Designing a nanobody against an FCP1 homology domain

How does a binder cover oily side chains without stranding the charged groups beside them? That is the problem posed by a largely helical site on an FCP1 homology domain-containing protein from Cytophagales, where phenylalanine, isoleucine and methionine lie among glutamates and lysines.

Target: MTKTLLILDLDETLIHASEEPIPELTPDFVLWKHYHVYKRPFLEEFIQICQQYFELAIWSSATSDYVNKIVKEILPKDIELSFVWSRKKCTYATYPINYLESSGLAYDHYSLPRVWFKKLYKVKKRGYSLDKVLIVDNSPEKLFYNYGNAIYVEDFTGDTNDQELMFLSKYLPTLHAVENVRVLEKRGWKTTVNK

Starting nanobody: EVQLVESGGGLVQPGGSLRLSCAASGGTYSIIIMGWFRQAPGKEREFVAAISWSGRNAAYADSVKGRFTISADNSKNTAYLQMNSLKPEDTAVYYCAKNILFKGADWGQGTLVTVSS

Predicted starting complex, target first:
Amino acid sequence: MTKTLLILDLDETLIHASEEPIPELTPDFVLWKHYHVYKRPFLEEFIQICQQYFELAIWSSATSDYVNKIVKEILPKDIELSFVWSRKKCTYATYPINYLESSGLAYDHYSLPRVWFKKLYKVKKRGYSLDKVLIVDNSPEKLFYNYGNAIYVEDFTGDTNDQELMFLSKYLPTLHAVENVRVLEKRGWKTTVNK
Amino acid sequence: EVQLVESGGGLVQPGGSLRLSCAASGGTYSIIIMGWFRQAPGKEREFVAAISWSGRNAAYADSVKGRFTISADNSKNTAYLQMNSLKPEDTAVYYCAKNILFKGADWGQGTLVTVSS
């Protein structure tokens, strides 16, 4: 077995959820009479294409109840997911001090913002080779430790002409047979596929 | 082994309209997204529009939004690009592509659209 694992974020990557409905848009569904959820354009098509090339997993920094309900609403009922991870698998911490010192930013340990990091060593511990793991997220801070594996997408906040998943559907298949994804430059991927 | 054939191009005056067709044959069940791209003389290929095969989602380049409409008719295995309010800048060879993917030299002949007074 050598299928590459593709780990997908939810909020602002595949969907947008807001407490207030977006004017002139109809939500795709509403959770708990509270979250108005909008699917990113081409979501279904993106998942169909990715299933052909990758093992799929979900990792979100949201709570497990929320993640499980979103997954049930947006993914095919018979989809095979390697895992569905939520906040409990993230690491809640500040940036490393040596990074803060080298950044030239003034810092105070007592007031630094904390981040829900997605640390891929937990994926490695499940038996995956990180040479064949890709992780997609709109939040570069959550993927701070995972630069060689990360693919960054723009935030989705409801634009019905959003094209991100359509172009990601073109890009990701080019990576499925790569022996080590960590040696590839993946920044700027969208400009390379627009041609 | 889907085969795609573009048609419907021609010469039209500024402000006019054309409808392009992309007829699919072979394993059409493998089509998930149909896209239109164009290449003007001396320019790089650029994205024009795409539609999910189900018709659920469509996306457009900023330069054509509001003027072009993409659609799909699954019963005829055909995608369409309705081009209204055409401008000289729309002059190009137009190509369609399954799942917005192109293999190497897989560009077909396309269909030429010339907008000129």

All structures and outcomes here are computed, and none has been confirmed by experiment. Numbering is sequential along each chain rather than by an antibody scheme. Every edit is to the binder, and each mutant is made from and compared with the template, the best design so far.

Q: Do Ile33 to Met in CDR1 and Ala50 to Lys in CDR2 strengthen or weaken the complex?

A: They are predicted to weaken it greatly. In the template, Ile33 rests against target Phe42 and Glu45, and Ala50 against target Met166. The mutant has no reliable placement. Lysine may be too long and charged for alanine's spot, though either edit could be responsible.

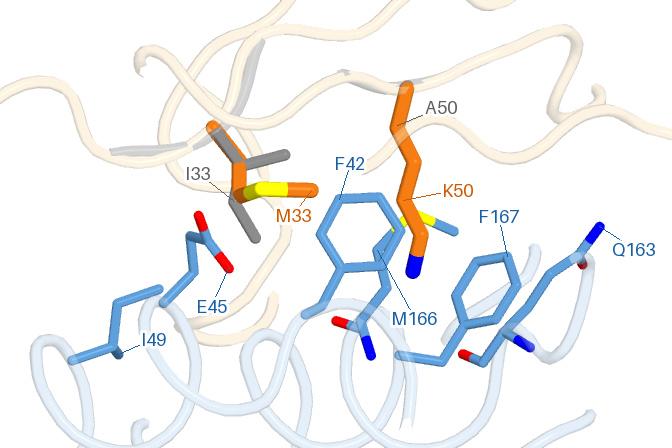
Ile33 to Met and Ala50 to Lys, overlaid on the template near target Phe42 and Met166, with old side chains gray, new ones orange and target residues blue. Here and below, any dashes link polar atoms that lie close in one sampled model; the description keeps to bonds found in a majority of the models.

Q: Would a mutant with Ile33 to Met and Ala50 to Leu bind better or worse than the template?

A: Far worse, by prediction. Again no convincing complex forms. Leucine is neutral and chemically suits target Met166, so charge cannot explain both losses. Crowding at position 50, or the shared methionine edit, could.

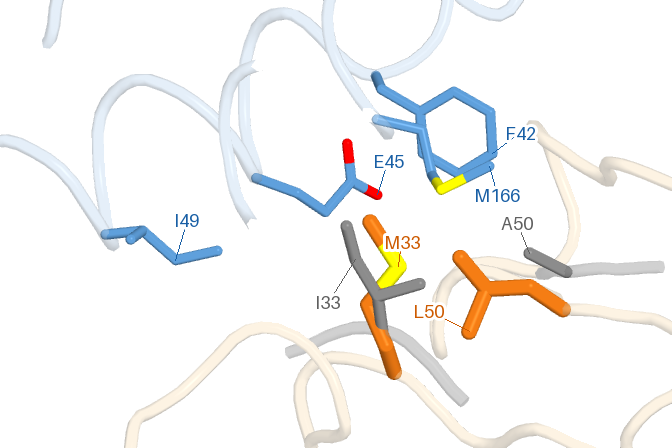
Ile33 to Met and Ala50 to Leu, with target Phe42, Glu45, Ile49 and Met166.

Q: How would you characterise the outcome of Leu101 to Thr and Lys103 to Asp in CDR3?

A: Improved predicted binding, and this mutant becomes the template. Leu101 leaned on target Lys170, whereas threonine only grazes target Tyr53. Position 103 has no lasting contact before or after. Elsewhere, binder Ile33 gains target Ile49, and binder Arg56 loses its packing against target Glu44. These contacts do not clearly explain the gain.

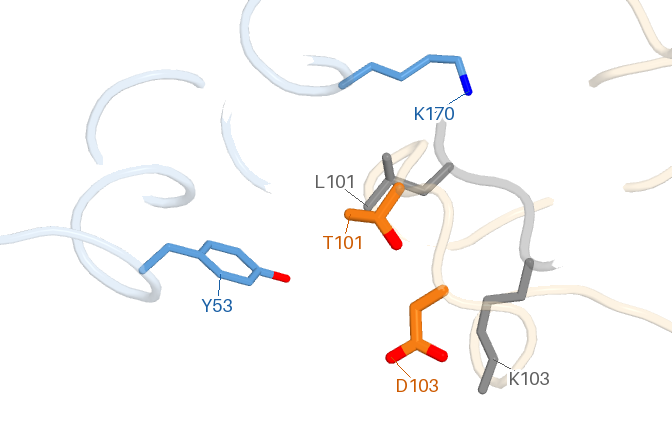
Leu101 to Thr and Lys103 to Asp, with target Tyr53 and Lys170.

Q: Do Ile32 to Pro and Ile33 to Asp in CDR1 strengthen or weaken the complex?

A: They weaken the modelled complex severely, leaving its arrangement uncertain. Together the isoleucines covered target Phe42, Glu45, Gln48 and Ile49. Proline may distort the loop, while aspartate would bring negative charge to an oily patch beside a glutamate.

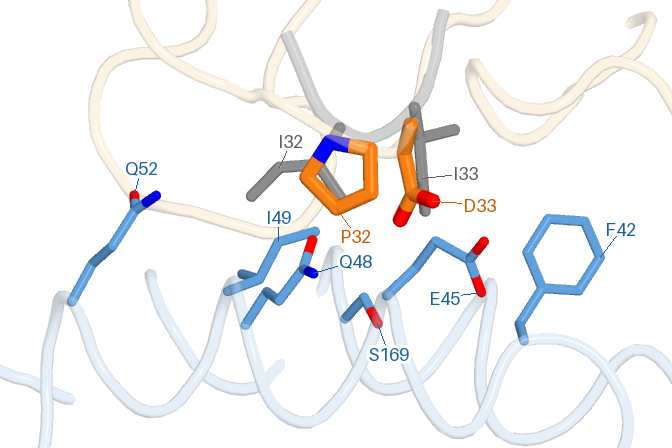
Ile32 to Pro and Ile33 to Asp, overlaid on the template near target Phe42, Glu45, Gln48 and Ile49.

Q: I'm deciding whether to order the mutant with Ser52 to Asn in CDR2 and Asn99 to His in CDR3. Does it bind better or worse than the template?

A: Much worse; predicted binding drops sharply. Ser52 sat against target Phe42 and Glu45, and Asn99 just brushed target Ile49. Both replacements are larger and may not fit, but the mutant's structure is too uncertain to tell.

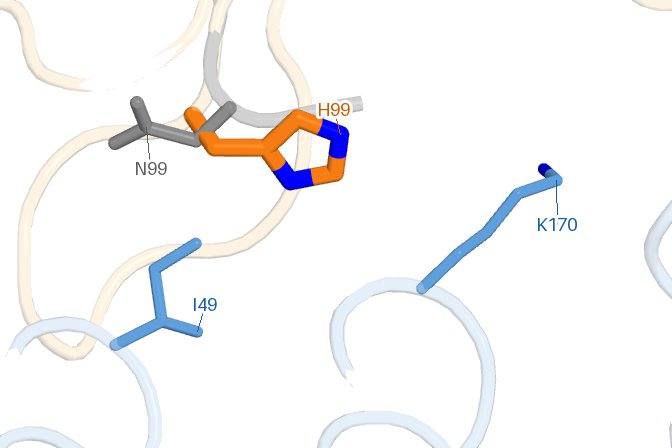
Asn99 to His, overlaid on the template near target Ile49 and Lys170.

Q: What is the binding outcome of Ala50 to Asp and Asn57 to Val in CDR2?

A: Badly impaired predicted binding, with no dependable fit. Ala50 began beside target Met166, and Asn57 against target Pro41 and Phe42. Basic, oily and acidic replacements for Ala50 have now all accompanied losses, which suggests limited room, although none was tried alone.

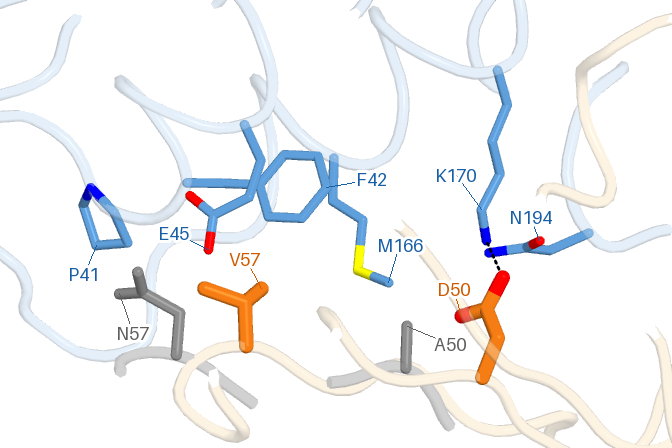
Ala50 to Asp and Asn57 to Val, with target Pro41, Phe42 and Met166.

Q: Does Ile32 to Phe in CDR1 strengthen or weaken the complex?

A: It strengthens the predicted complex and joins the template. The ring meets the same target residues as isoleucine, Glu45, Gln48 and Ile49, and plausibly covers that helix more fully. In the binder's framework, Phe37 and Glu44 now press against target Lys195, and Tyr60 gains a backbone hydrogen bond to target Asn161. Binder Ile33 loses target Ile49.

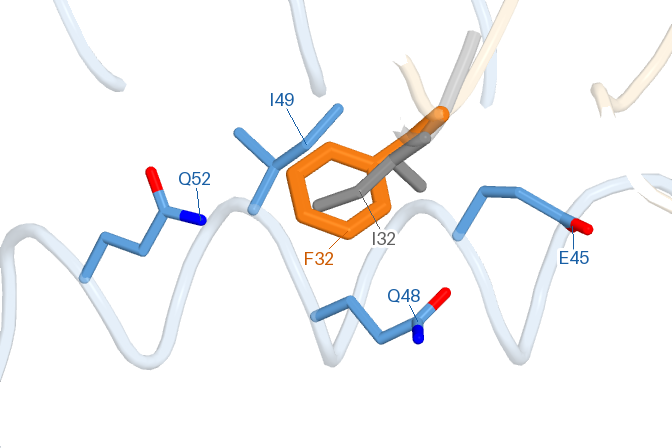
Ile32 to Phe, with target Glu45, Gln48, Ile49 and Gln52.

Q: Would a mutant with Ile100 to Leu and Gly104 to Pro in CDR3 bind better or worse?

A: Better, by prediction, and both edits carry forward. Leu100 keeps target Met166 and Lys170, including the backbone hydrogen bond to the lysine, but releases target Phe167. Position 104 still makes no steady contact, though proline may stiffen the loop. Binder Ile33, Phe47 and Phe102 pick up target Ile49, Asn194 and Thr174 respectively, while the bond to target Asn161 goes. Neither edit can be credited alone.

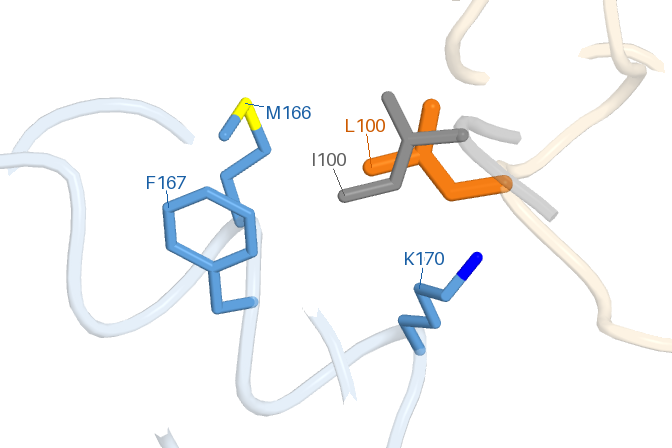
Ile100 to Leu, with target Met166, Phe167 and Lys170.

Q: How would you characterise Ala59 to Asp in CDR2 with Phe102 to Ile in CDR3?

A: Greatly impaired binding is predicted, and the mutant cannot be placed reliably. Ala59 nestled among target Phe42, Gln163 and Met166, where burying a charge is probably costly. Phe102 spanned target Lys170, Thr174 and Val193, a reach that isoleucine may lack.

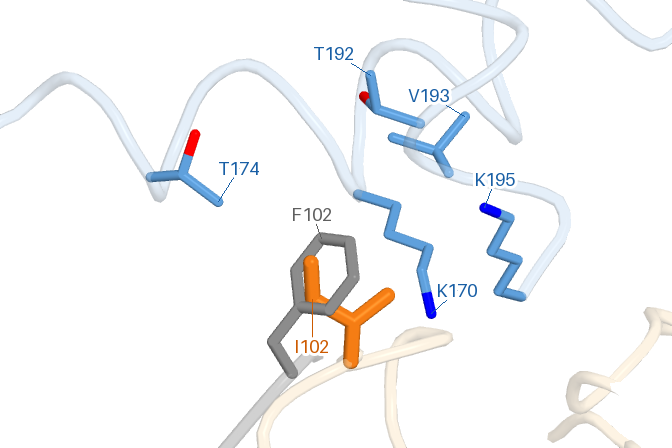
Phe102 to Ile, overlaid on the template near target Lys170, Thr174 and Val193.

Q: Do Asn57 to Leu and Leu100 to Trp strengthen or weaken the complex?

A: They weaken it sharply in the prediction, which settles on no clear arrangement. Asn57 lay against target Pro41 and Phe42 and hydrogen-bonded to the latter's backbone, as a leucine side chain cannot. Tryptophan may be too bulky for the space beside target Met166 and Lys170.

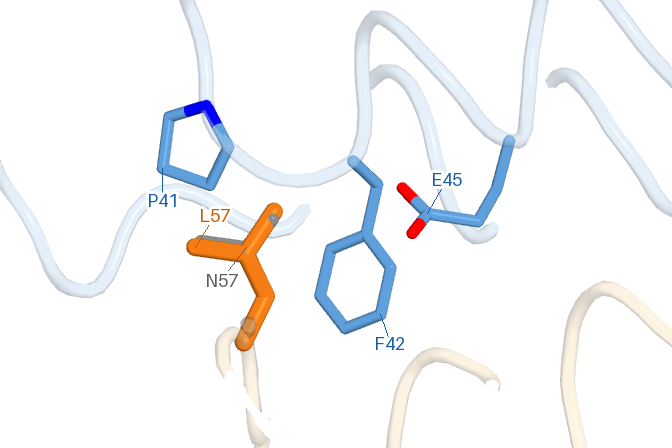
Asn57 to Leu, overlaid on the template near target Pro41, Phe42 and Glu45.

Q: Suppose I order the mutant with only Ser52 to Asp. Does it bind the target better or worse than the template?

A: Far worse; computed binding falls and no trustworthy complex emerges. This time the loss belongs to position 52. Serine fits against target Phe42 and Glu45, where aspartate probably adds both crowding and charge repulsion. Crowding would also fit the earlier asparagine result.

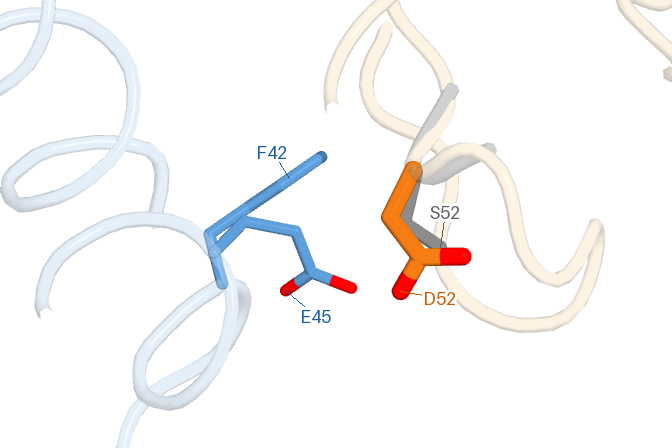
Ser52 to Asp, overlaid on the template near target Phe42 and Glu45.

Q: What is the outcome of Ile33 to Pro in CDR1 and Ile51 to Ser in CDR2?

A: Severely impaired predicted binding, without a defined interface. Ile33 covered target Phe42, Glu45 and Ile49, while Ile51 only skimmed that phenylalanine. Proline may sacrifice the coverage, and serine may loosen the nanobody's own packing.

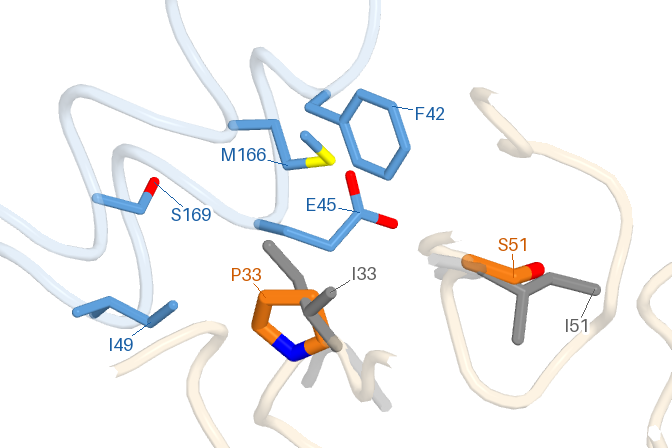
Ile33 to Pro and Ile51 to Ser, overlaid on the template near target Phe42, Glu45 and Ile49.

Q: Do Asn57 to Ser and Phe102 to Lys strengthen or weaken the complex?

A: They are expected to weaken it greatly. Serine keeps the packing and hydrogen bond with target Phe42 but loses target Pro41. Lys102 gives up the ring's hold on target Lys170, Thr174 and Val193, and scarcely reaches target Lys170 and Lys195, which may repel it. Binder Phe37 and Glu44 also lose target Lys195, salt bridge included.

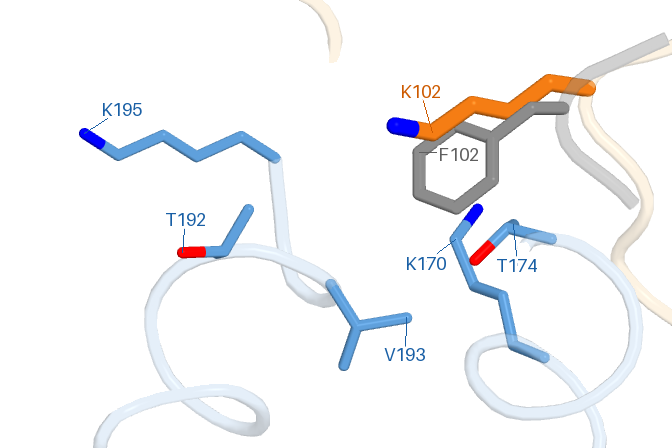
Phe102 to Lys, with target Lys170, Thr174, Val193 and Lys195.

Q: Would the Asn99 to Met mutant bind better or worse than the template?

A: Much worse, by prediction. Asn99 rests on target Ile49 in this template, but methionine reaches to target Met166 and Phe167 instead. Binder Ile33 likewise trades target Ile49 for Met166. Despite some new framework contacts, binder Phe37 loses target Lys195, and binder Phe47 loses its backbone hydrogen bond with target Asn194. An attractive oily contact seems to come at the cost of shifting the wider interface.

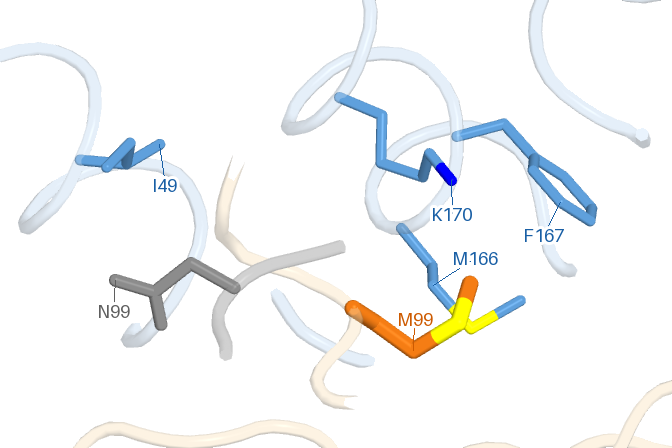
Asn99 to Met, with target Ile49, Met166, Phe167 and Lys170.

Q: How would you characterise the outcome of Ala58 to Gly in CDR2?

A: Essentially unchanged predicted binding, so the template keeps alanine. Either residue only brushes target Phe42, suggesting that the methyl group contributes little.

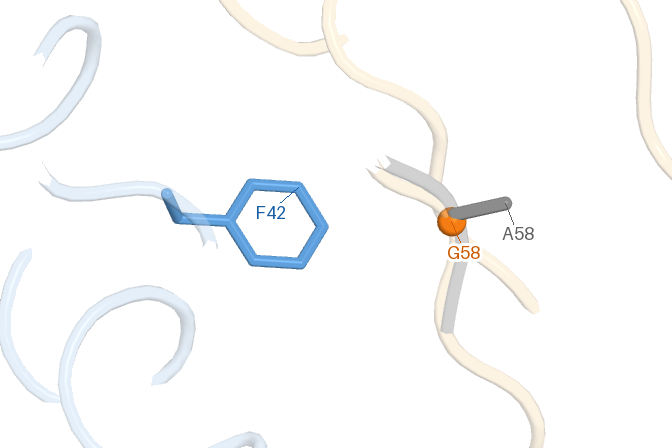
Ala58 to Gly, with target Phe42.

Q: Do Ser52 to His and Arg56 to Tyr in CDR2 strengthen or weaken the complex?

A: They greatly weaken the computed complex, whose geometry becomes unreliable. Arg56 formed salt bridges with target Glu44 and Glu45, which neutral tyrosine cannot replace. Histidine may also overfill serine's place beside target Phe42.

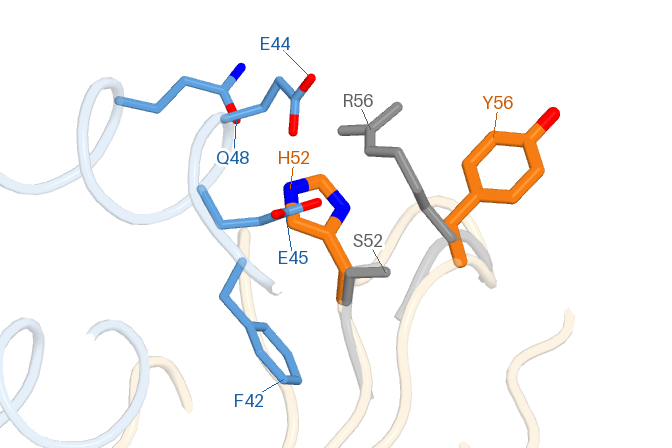
Ser52 to His and Arg56 to Tyr, overlaid on the template near target Phe42, Glu44 and Glu45.

Q: I'm considering the mutant with Ile33 to Leu and Leu100 to Val. Does it bind better or worse than the template?

A: Worse; predicted binding drops. Leu33 retains target Phe42, Glu45 and Ile49. Val100 keeps target Met166 and Lys170 and adds target Ser169, but loses the backbone hydrogen bond. Binder Phe47 and Ser52 lose their packing against target Asn194 and Phe42 respectively. Even among similar oily residues, shape appears to matter.

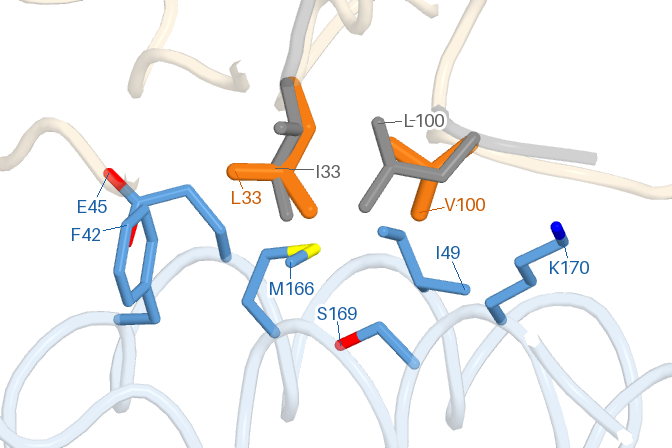
Ile33 to Leu and Leu100 to Val, with target Phe42, Ile49, Met166 and Lys170.

The best design overall carries Ile32 to Phe, Ile100 to Leu, Leu101 to Thr, Lys103 to Asp and Gly104 to Pro. Its interface is modelled with confidence, and it is predicted to bind far better than the start.

Final nanobody: EVQLVESGGGLVQPGGSLRLSCAASGGTYSIFIMGWFRQAPGKEREFVAAISWSGRNAAYADSVKGRFTISADNSKNTAYLQMNSLKPEDTAVYYCAKNLTFDPADWGQGTLVTVSS

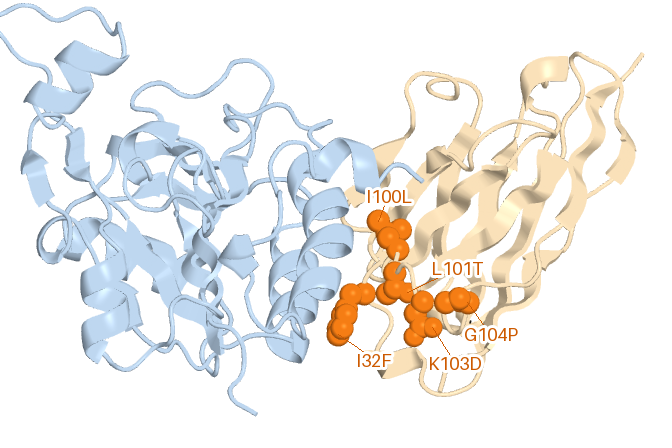
The whole final complex, with the target pale blue, the binder pale orange and side chains that differ from the start as orange spheres.

The predictions favor a binder that fits hydrophobic side chains to the target's helices. Around target Phe42 to Ile49, that means an aromatic ring at binder position 32 and isoleucine at 33. Around target Met166 to Thr174, it means leucine at 100 and phenylalanine at 102. Of these, only the ring at 32 was tested by itself.

They also favor keeping the polar partners: binder Arg56 for target Glu44 and Glu45, binder Asn57 for the backbone of target Phe42, and the binder's own Glu44 for target Lys195. Framework Phe37 and Phe47 add packing near the target's C-terminus.

Finally, they favor small residues at binder positions 50, 52 and 59. The clearest things to avoid are aspartate at 52 and methionine at 99. Paired edits also caution against proline at 32 or 33, acids at 33 or 59, tryptophan at 100 and giving up the ring at 102.